# Swapping residues in a nanobody against a MoaD/ThiS family protein

The target is a MoaD/ThiS family protein from a Deltaproteobacteria bacterium; relatives in this family are small sulfur carriers that end in a glycine pair. The binder is a nanobody, numbered here sequentially along its chain. Both the structures and the effects of each swap are computed from models, not measured at the bench.

Target sequence: MLVRVEFVGLPELRKAAGSREISLELRNTTLGGLIGELERLHGPIARRSLLAPDGAQVDQSIQVLRNGSEWLSREDLGAPLRSGDRITFMLMVAGG

Starting binder sequence: QVQLQESGGGSVQAGGSLRLSCVASGSTSGIYAIDWYRQAPGKQRELVAGILSDGRTAYGDFVKGRFTISRDNAKNTVYLQMDSLKPEDTAVYYCAALTLSESDILYVYWGHGTQVTVSS

This is the structural model for those sequences.
């Protein structure tokens, strides 16, 4: 399954991936599978950047957007992805 | 350094409609998105809707087509049209501006919130 991944506000992970947007071939076609593939390809920075410390869900400071129109639950790493999906990970930092 | 001012909250009966407004001022260059969040007492703040700087819109799945986000660039204002309101929609609604720095850090700035109360 082919998906695209975009990183917003994640400069270390963008640098590790080499691009703001990348394409991935997934065997495990869930949100958790996507994050696992990012870790396999780009090292532990992916897990450290995207997952809560216990690894059971997406970190509370991360929003996950599908196709620019739907937020995915941080708590559901089992959420299924579809071929051609574009998944955006956004790290938010308090302003001011 | 973005300032946000919400308005348009109030009380309405179930099935009714409200339109929230969010006016952005200050250093508005670099805004990546303007979002609406809501927080009910005792609950975590949750994403309701967002509009990206390129015009794309996104919604939480609980919205189910009942709310519409839009933008008037001439007034630097983002609107949330809320239709078919339910008592479960009762919350303080917050506008948030997401700004992307030159260092690729996404900062969030919050408005003060506006109360929406939906009675059965």
């Amino acid at each position: 399954m082919l998906v695209r991944v975009e990183f917003v506000g994640l400069p270390e992970l963008r640098k590790a991936a080499g691009s703001r947007e990348i394409s991935l071939e997934l065997r495990n076609t869930t949100l958790g599978g996507l994050i696992g593939e990012l870790e396999r390809l780009h090292g532990p920075i992916a897990r450290r950047s995207l997952l809560a410390p216990d690894g059971a869900q997406v970190d509370q400071s991360i929003q996950v957007l599908r196709n620019g129109s739907e937020w995915l639950s941080r708590e559901d790493l089992g959420a299924p992805l579809r071929s051609g999906d574009r998944i955006t990970f956004m790290l938010m930092v308090a302003g001011g | 350094q973005v300032q946000l001012q919400e308005s348009g909250g109030g009380s309405v009966q179930a099935g009714g409609s409200l339109r929230l407004s969010c006016v952005a001022s200050g250093s508005t260059s670099g805004i990546y998105a303007i979002d609406w969040y809501r927080q009910a007492p005792g609950k975590q703040r949750e994403l309701v809707a967002g509009i990206l700087s390129d015009g794309r819109t996104a919604y939480g799945d609980f919205v189910k087509g009942r709310f519409t986000i839009s933008r008037d660039n001439a007034k630097n204002t983002v609107y949330l049209q809320m239709d078919s309101l339910k008592p479960e929609d009762t919350a303080v609604y917050y506008c948030a501006a997401l700004t992307l720095s030159e260092s690729d850090i996404l900062y969030v700035y919050w408005g003060h919130g506006t109360q929406v109360t939906v009675s059965s």

The site on the target is largely greasy. Val8, Trp71, Met90, Leu91, Met92 and Val93 supply nonpolar surface, and the tail glycines Gly95 and Gly96 sit at one edge. Polar features are fewer: Gln63, Ser69, Glu70 and the helix residue Arg14.

In the starting model, the binder's CDR3 does most of the work. The backbones of its Leu106 and Val108 hydrogen-bond with the target's Val93, and Val108 also pairs with Gly95. The binder's Asp104 forms a salt bridge with the target's Arg14. CDR1, CDR2 and two framework residues, Tyr37 and Leu47, cover the rest.

## Glutamate in place of Gly50, arginine in place of Leu100

In the parent sequence, Gly50 in CDR2 only grazes the target's Trp71, and Leu100 in CDR3 lightly touches Val8 and Gly9. This candidate puts a charge at each position. It is likely to bind the target far less avidly than the parent, by prediction, so the parent stays. The model gives no trustworthy placement for either new side chain. Setting charges against nonpolar surface is a plausible cause, though the two swaps can't be separated.

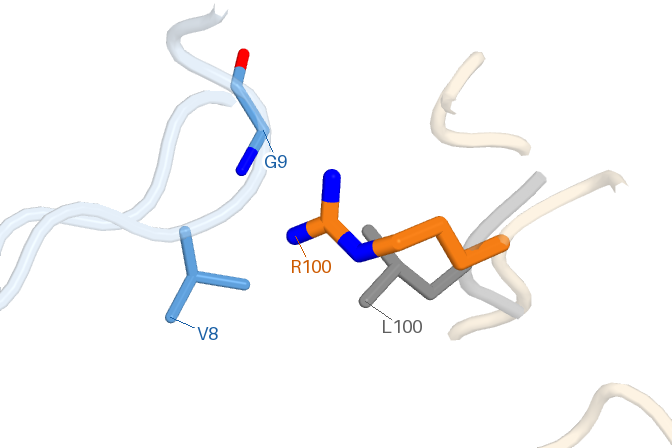
Arginine in place of the binder's Leu100, laid onto the earlier design's pose, near the target's Val8 and Gly9 (old side chain gray, new one orange, target residues blue). Only one of the repeated predictions is pictured each time, with dashes for its possible hydrogen bonds; the description keeps to bonds found in a majority of the models.

## Valine in place of Tyr32

Tyr32 in CDR1 rests against the target's Val8. With valine in place, the binder is predicted to underperform the parent sequence, which is kept. Val32 makes no lasting contact of its own. The binder's Leu106 now reaches the target's Met90, but its Asp61 sits near Glu70, a like-charged neighbor. The smaller side chain probably gives up useful nonpolar contact.

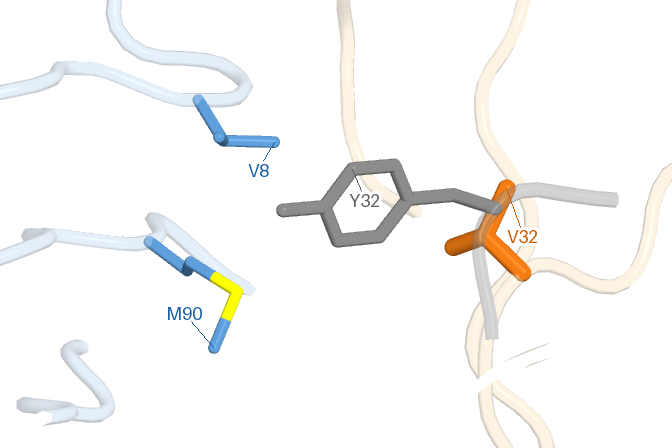
Valine in place of the binder's Tyr32, with the target's Val8 and Met90.

## Aspartate in place of Tyr32, methionine in place of Tyr107

This candidate revisits Tyr32, the neighbor of the target's Val8, and also changes Tyr107 in CDR3, which lies against Val93 and Gly95. As far as binding the target goes, the pair is predicted to be strongly detrimental, and the parent carries on. The interface can't be modelled with confidence, so there are no new contacts to read. A charged aspartate facing Val8 is a likely problem; the methionine's share is unknown.

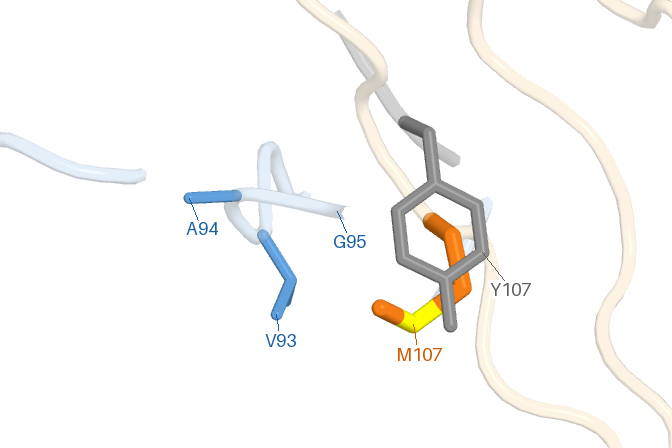
Methionine in place of the binder's Tyr107, with the target's Val93, Ala94 and Gly95.

## Asparagine in place of Gly50, phenylalanine in place of Leu106

Gly50 again has only its faint contact with the target's Trp71. Leu106 is busier: its side chain meets Val8 and Leu91, while its backbone bonds with Val93. In terms of binding the target, the double swap presumably makes the binder far inferior to the parent sequence, which remains in place. No dependable pose emerges. Phenylalanine is still nonpolar, so its bulk may be the difficulty, but asparagine could equally be to blame.

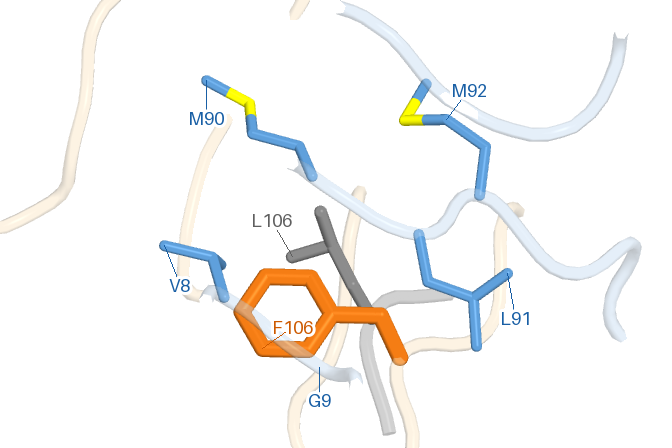
Phenylalanine in place of the binder's Leu106, with the target's Val8, Gly9, Met90, Leu91 and Met92.

## Tyrosine in place of Ala58, proline in place of Leu98

Ala58 in CDR2 sits on the target's Ser69 and Trp71, and Leu98 in CDR3 on Met92. On this prediction, the two swaps together would make binding much weaker, and the parent is retained. The new contacts can't be read reliably. Proline restricts the backbone and may disturb CDR3, but the tyrosine isn't cleared.

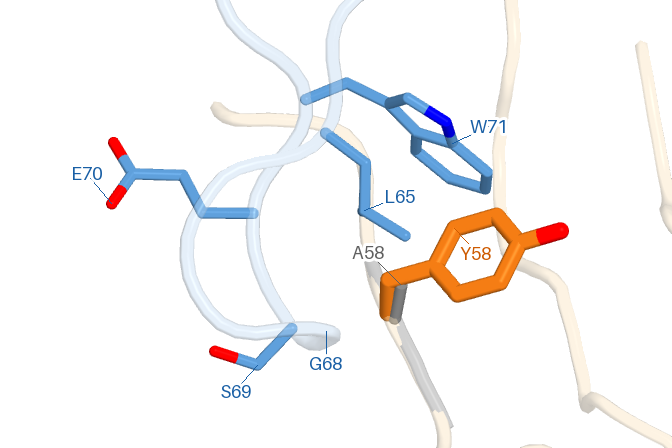
Tyrosine in place of the binder's Ala58, laid onto the earlier design's pose, with the target's Leu65, Gly68, Ser69, Glu70 and Trp71.

## Alanine in place of Leu100

Here Leu100, with its light touch on the target's Val8 and Gly9, changes alone. The way I see it, alanine is a predicted loss for binding, and the parent sequence stands. The model doesn't settle on a clear pose. Since alanine is nonpolar too, the missing side-chain bulk is the likeliest reason.

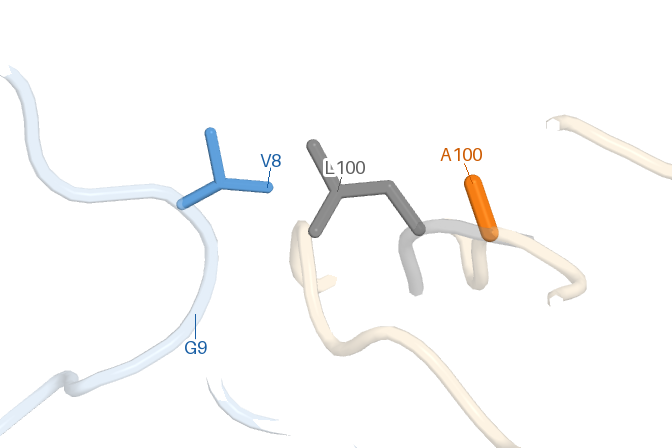
Alanine in place of the binder's Leu100, with the target's Val8 and Gly9.

## Methionine in place of Ala58, valine in place of Thr99

Ala58 still covers the target's Ser69 and Trp71; Thr99 in CDR3 has no steady contact with the target. This candidate is likely, by prediction, to bind the target more avidly than the parent, and it becomes the new parent sequence. Met58 keeps both contacts and adds Leu65. Elsewhere, the binder's Asp104 gains a hydrogen bond to the backbone of the target's Gly9, while Leu106 lets go of Val8. The longer nonpolar side chain at 58 probably helps; Val99 still touches nothing steadily.

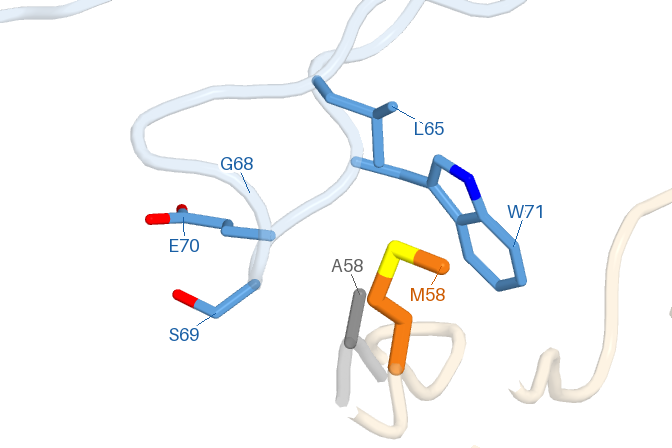
Methionine in place of the binder's Ala58, with the target's Leu65, Gly68, Ser69, Glu70 and Trp71.

## Leucine in place of Met58, isoleucine in place of Leu106

Met58 now spans the target's Leu65, Ser69 and Trp71, and the backbone of Leu106 bonds with Val93. With both swaps in place, the binder is predicted to underperform the parent sequence by a wide margin, so nothing is carried forward. The pose is too uncertain to interpret. All the side chains involved are nonpolar, so polarity doesn't explain the drop; a difference in shape might.

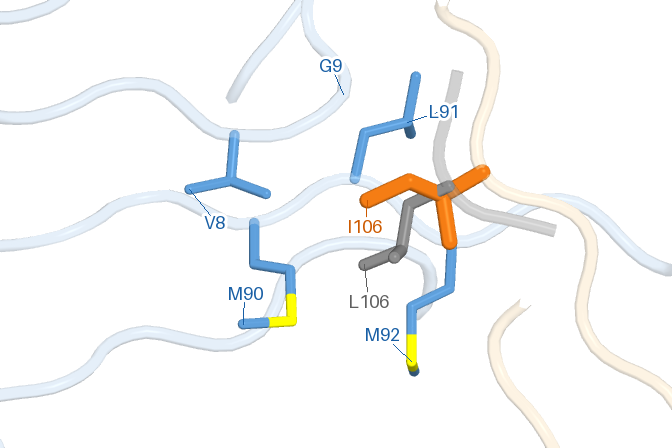
Isoleucine in place of the binder's Leu106, with the target's Val8, Gly9, Met90, Leu91 and Met92.

## Threonine in place of Ile34, valine in place of Ser103

Neither residue does much at the interface: Ile34 in CDR1 has no steady contact, and Ser103 in CDR3 only skims the target's Pro11. As far as binding the target goes, the pair is predicted to be beneficial, and this candidate becomes the parent. Thr34 remains without a contact and Val103 still just skims Pro11. The binder's Met58 picks up Gly68, but the contacts don't really explain the gain.

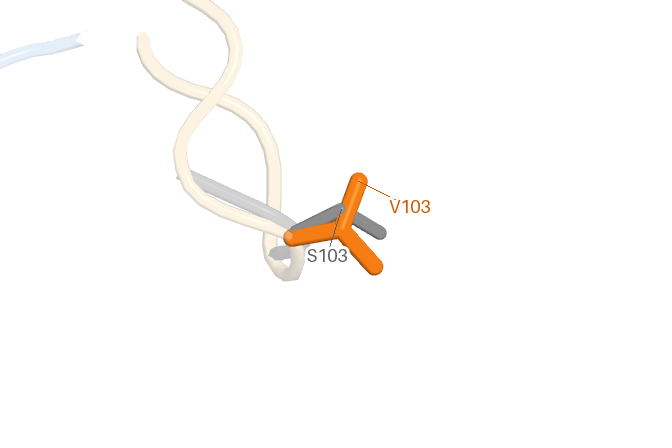
Valine in place of the binder's Ser103, with no target residue close enough to be drawn.

## Asparagine in place of Asp35, tryptophan in place of Asp104

Asp35 in CDR1 hydrogen-bonds to the target's Gln63. Asp104 has two jobs, a salt bridge with Arg14 and a hydrogen bond to the backbone of Gly9. In terms of binding the target, these swaps presumably make the binder far inferior to the parent, which is kept. No new contact can be assigned with confidence. Both swaps remove a negative charge, and tryptophan can't form the salt bridge to Arg14, a likely part of the loss.

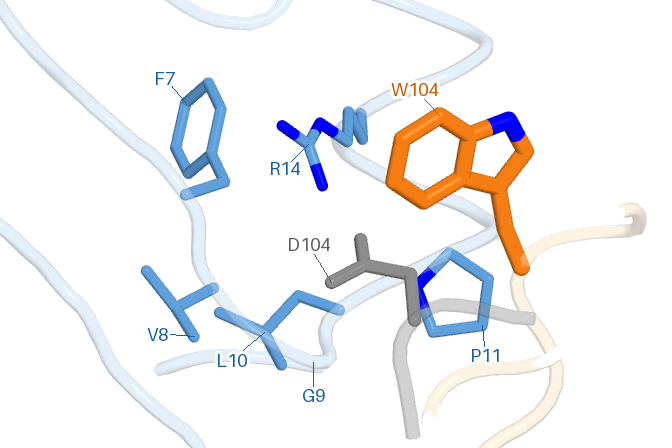
Tryptophan in place of the binder's Asp104, with the target's Phe7, Val8, Gly9, Leu10, Pro11 and Arg14.

## Serine in place of Asp104, phenylalanine in place of Leu106

Asp104 holds the target's Arg14 and Gly9 as before, and Leu106 lies on Met90 and Leu91 with its backbone bonded to Val93. On this prediction, the pair would make binding much weaker, and the parent sequence survives. Again, the model offers no firm pose. Serine is polar but uncharged, so the salt bridge is lost; how much phenylalanine adds to the damage can't be told.

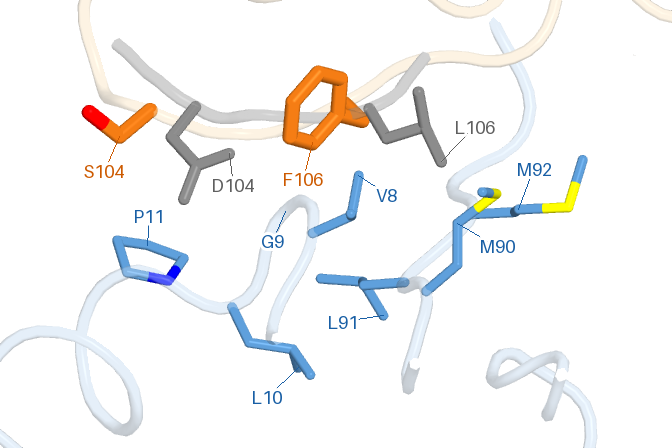
Phenylalanine in place of the binder's Leu106 and serine in place of its Asp104, with the target's Val8, Gly9, Leu10, Pro11, Met90, Leu91 and Met92.

## Alanine in place of Met58

Met58, which touches the target's Leu65, Gly68, Ser69 and Trp71, returns to the original alanine on its own. The way I see it, this is a predicted loss for binding, and methionine stays in the parent. Ala58 keeps Ser69 and Trp71 but gives up Leu65 and Gly68. A new hydrogen bond from the binder's Gln44 to the target's Arg74 doesn't make up for it. The shorter side chain likely covers too little nonpolar surface.

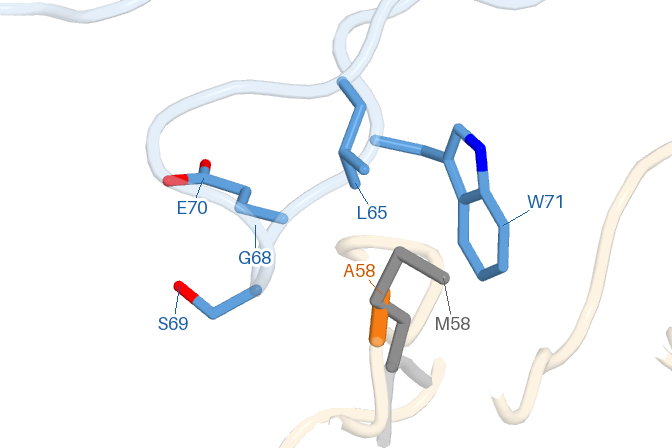
Alanine in place of the binder's Met58, with the target's Leu65, Gly68, Ser69, Glu70 and Trp71.

## Phenylalanine in place of Leu98, glycine in place of Leu100

Leu98 sits on the target's Met92, and Leu100 brushes Val8 and Gly9. The candidate is likely, by prediction, to bind the target far less avidly than the parent sequence, which holds. Its contacts can't be resolved. Glycine removes the whole side chain at 100, a probable contributor, while the effect of the larger phenylalanine stays open.

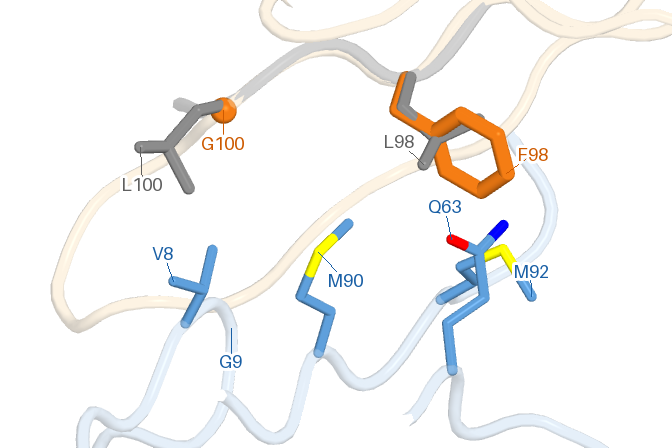
Phenylalanine in place of the binder's Leu98 and glycine in place of its Leu100, laid onto the earlier design's pose, with the target's Val8, Gly9, Gln63, Met90 and Met92.

## Glutamate in place of Asp104, isoleucine in place of Leu106

Asp104 still engages the target's Arg14 and Gly9, and Leu106 still covers Met90 and Leu91 while its backbone bonds with Val93. With these swaps, the binder is predicted to underperform the parent badly, and the parent remains. No reliable pose results. Glutamate keeps the negative charge, so charge alone can't account for the result; its extra length, or isoleucine's different shape, may matter.

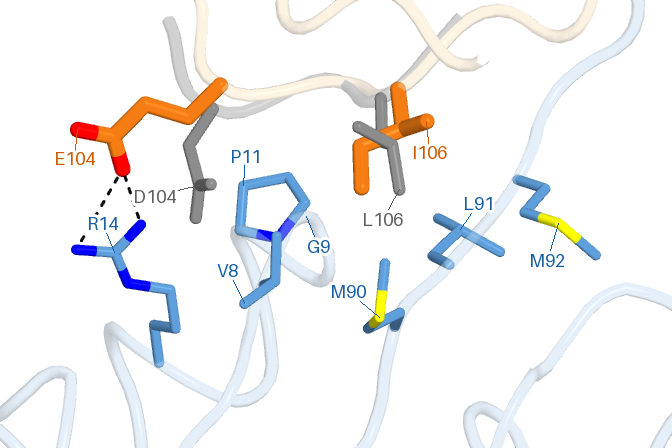
Isoleucine in place of the binder's Leu106 and glutamate in place of its Asp104, with the target's Val8, Gly9, Pro11, Arg14, Met90, Leu91 and Met92.

## Histidine in place of Tyr109

Tyr109, late in CDR3, lies against the target's Gly95. As far as binding the target goes, histidine is predicted to be detrimental, and tyrosine stays. His109 still meets Gly95, but the binder's Leu106 loses its contact with Leu91. Histidine is smaller and more polar than tyrosine, which may suit this edge less well.

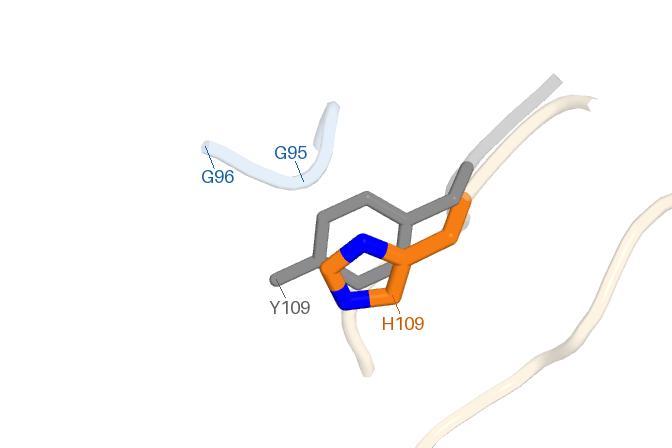
Histidine in place of the binder's Tyr109, with the target's Gly95 and Gly96.

## Methionine in place of Ala33

Ala33 in CDR1 has no steady contact with the target. In terms of binding, methionine presumably makes the binder superior to the parent sequence, and it is carried forward. Met33 reaches the target's Trp71 and Met90. The binder's Leu100 also settles on Val8, although Met58 drops Gly68. The likely benefit is a larger nonpolar side chain meeting nonpolar target residues.

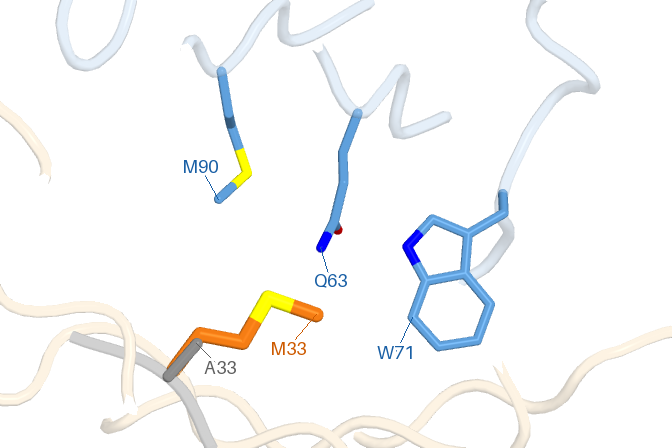
Methionine in place of the binder's Ala33, with the target's Gln63, Trp71 and Met90.

## Arginine in place of Leu52, arginine in place of Leu106

Leu52 in CDR2 rests on the target's Gly68. Leu106 touches Val8, Met90 and Leu91, and its backbone bonds with Val93. On this prediction, the two arginines would make binding much weaker, so the parent sequence is unchanged. The new side chains have no credible placement. Charge at 106 would face a greasy patch, a likely fault, though Arg52 may share in it.

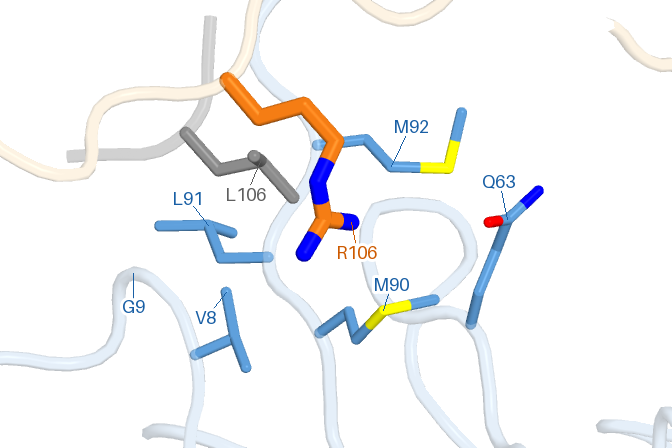
Arginine in place of the binder's Leu106, with the target's Val8, Gly9, Gln63, Met90, Leu91 and Met92.

## The design that comes out ahead

The overall best is the last parent sequence, with Met33, Thr34, Met58, Val99 and Val103. It is predicted to bind far better than the starting design, and its modelled interface is confident.

Final binder sequence: QVQLQESGGGSVQAGGSLRLSCVASGSTSGIYMTDWYRQAPGKQRELVAGILSDGRTMYGDFVKGRFTISRDNAKNTVYLQMDSLKPEDTAVYYCAALVLSEVDILYVYWGHGTQVTVSS

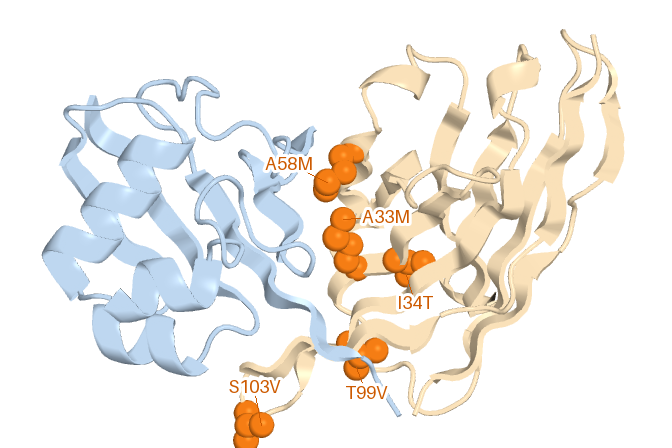
The whole final complex, with the target pale blue, the binder pale orange and the side chains that differ from the start as orange spheres.

## What this target wants from a binder

The predictions favor nonpolar side chains with some reach over the target's greasy surface. Methionine at 33 meets Trp71 and Met90, and methionine at 58 covers Leu65, Ser69 and Trp71. Each position has a single-swap comparison in which methionine beats alanine.

In CDR3, leucine at 100 is favored near Val8: alanine alone is worse, and arginine and glycine fail in combinations. Leucine at 106 looks central, meeting Val8, Met90 and Leu91. Phenylalanine, isoleucine and arginine all do far worse there, but always alongside another swap, so the case is strong rather than proven. Leucine at 98, against Met92, is best left alone on similarly shared evidence.

Aromatic residues suit the edges. Tyr32 beats valine near Val8, and Tyr109 beats histidine at Gly95. Tyr107 is worth keeping too, though its only replacement came with a second swap.

Polar groups pay off where they have a partner. Asp104 answers Arg14 and Gly9, and tryptophan, serine and glutamate all accompany large losses there, again never alone. Asp35 pairs with Gln63 and has only been tested in company.

What to avoid, then, is charge facing the greasy patch, trimming side chains that cover it, and disturbing Leu106 or Asp104 without testing each change separately.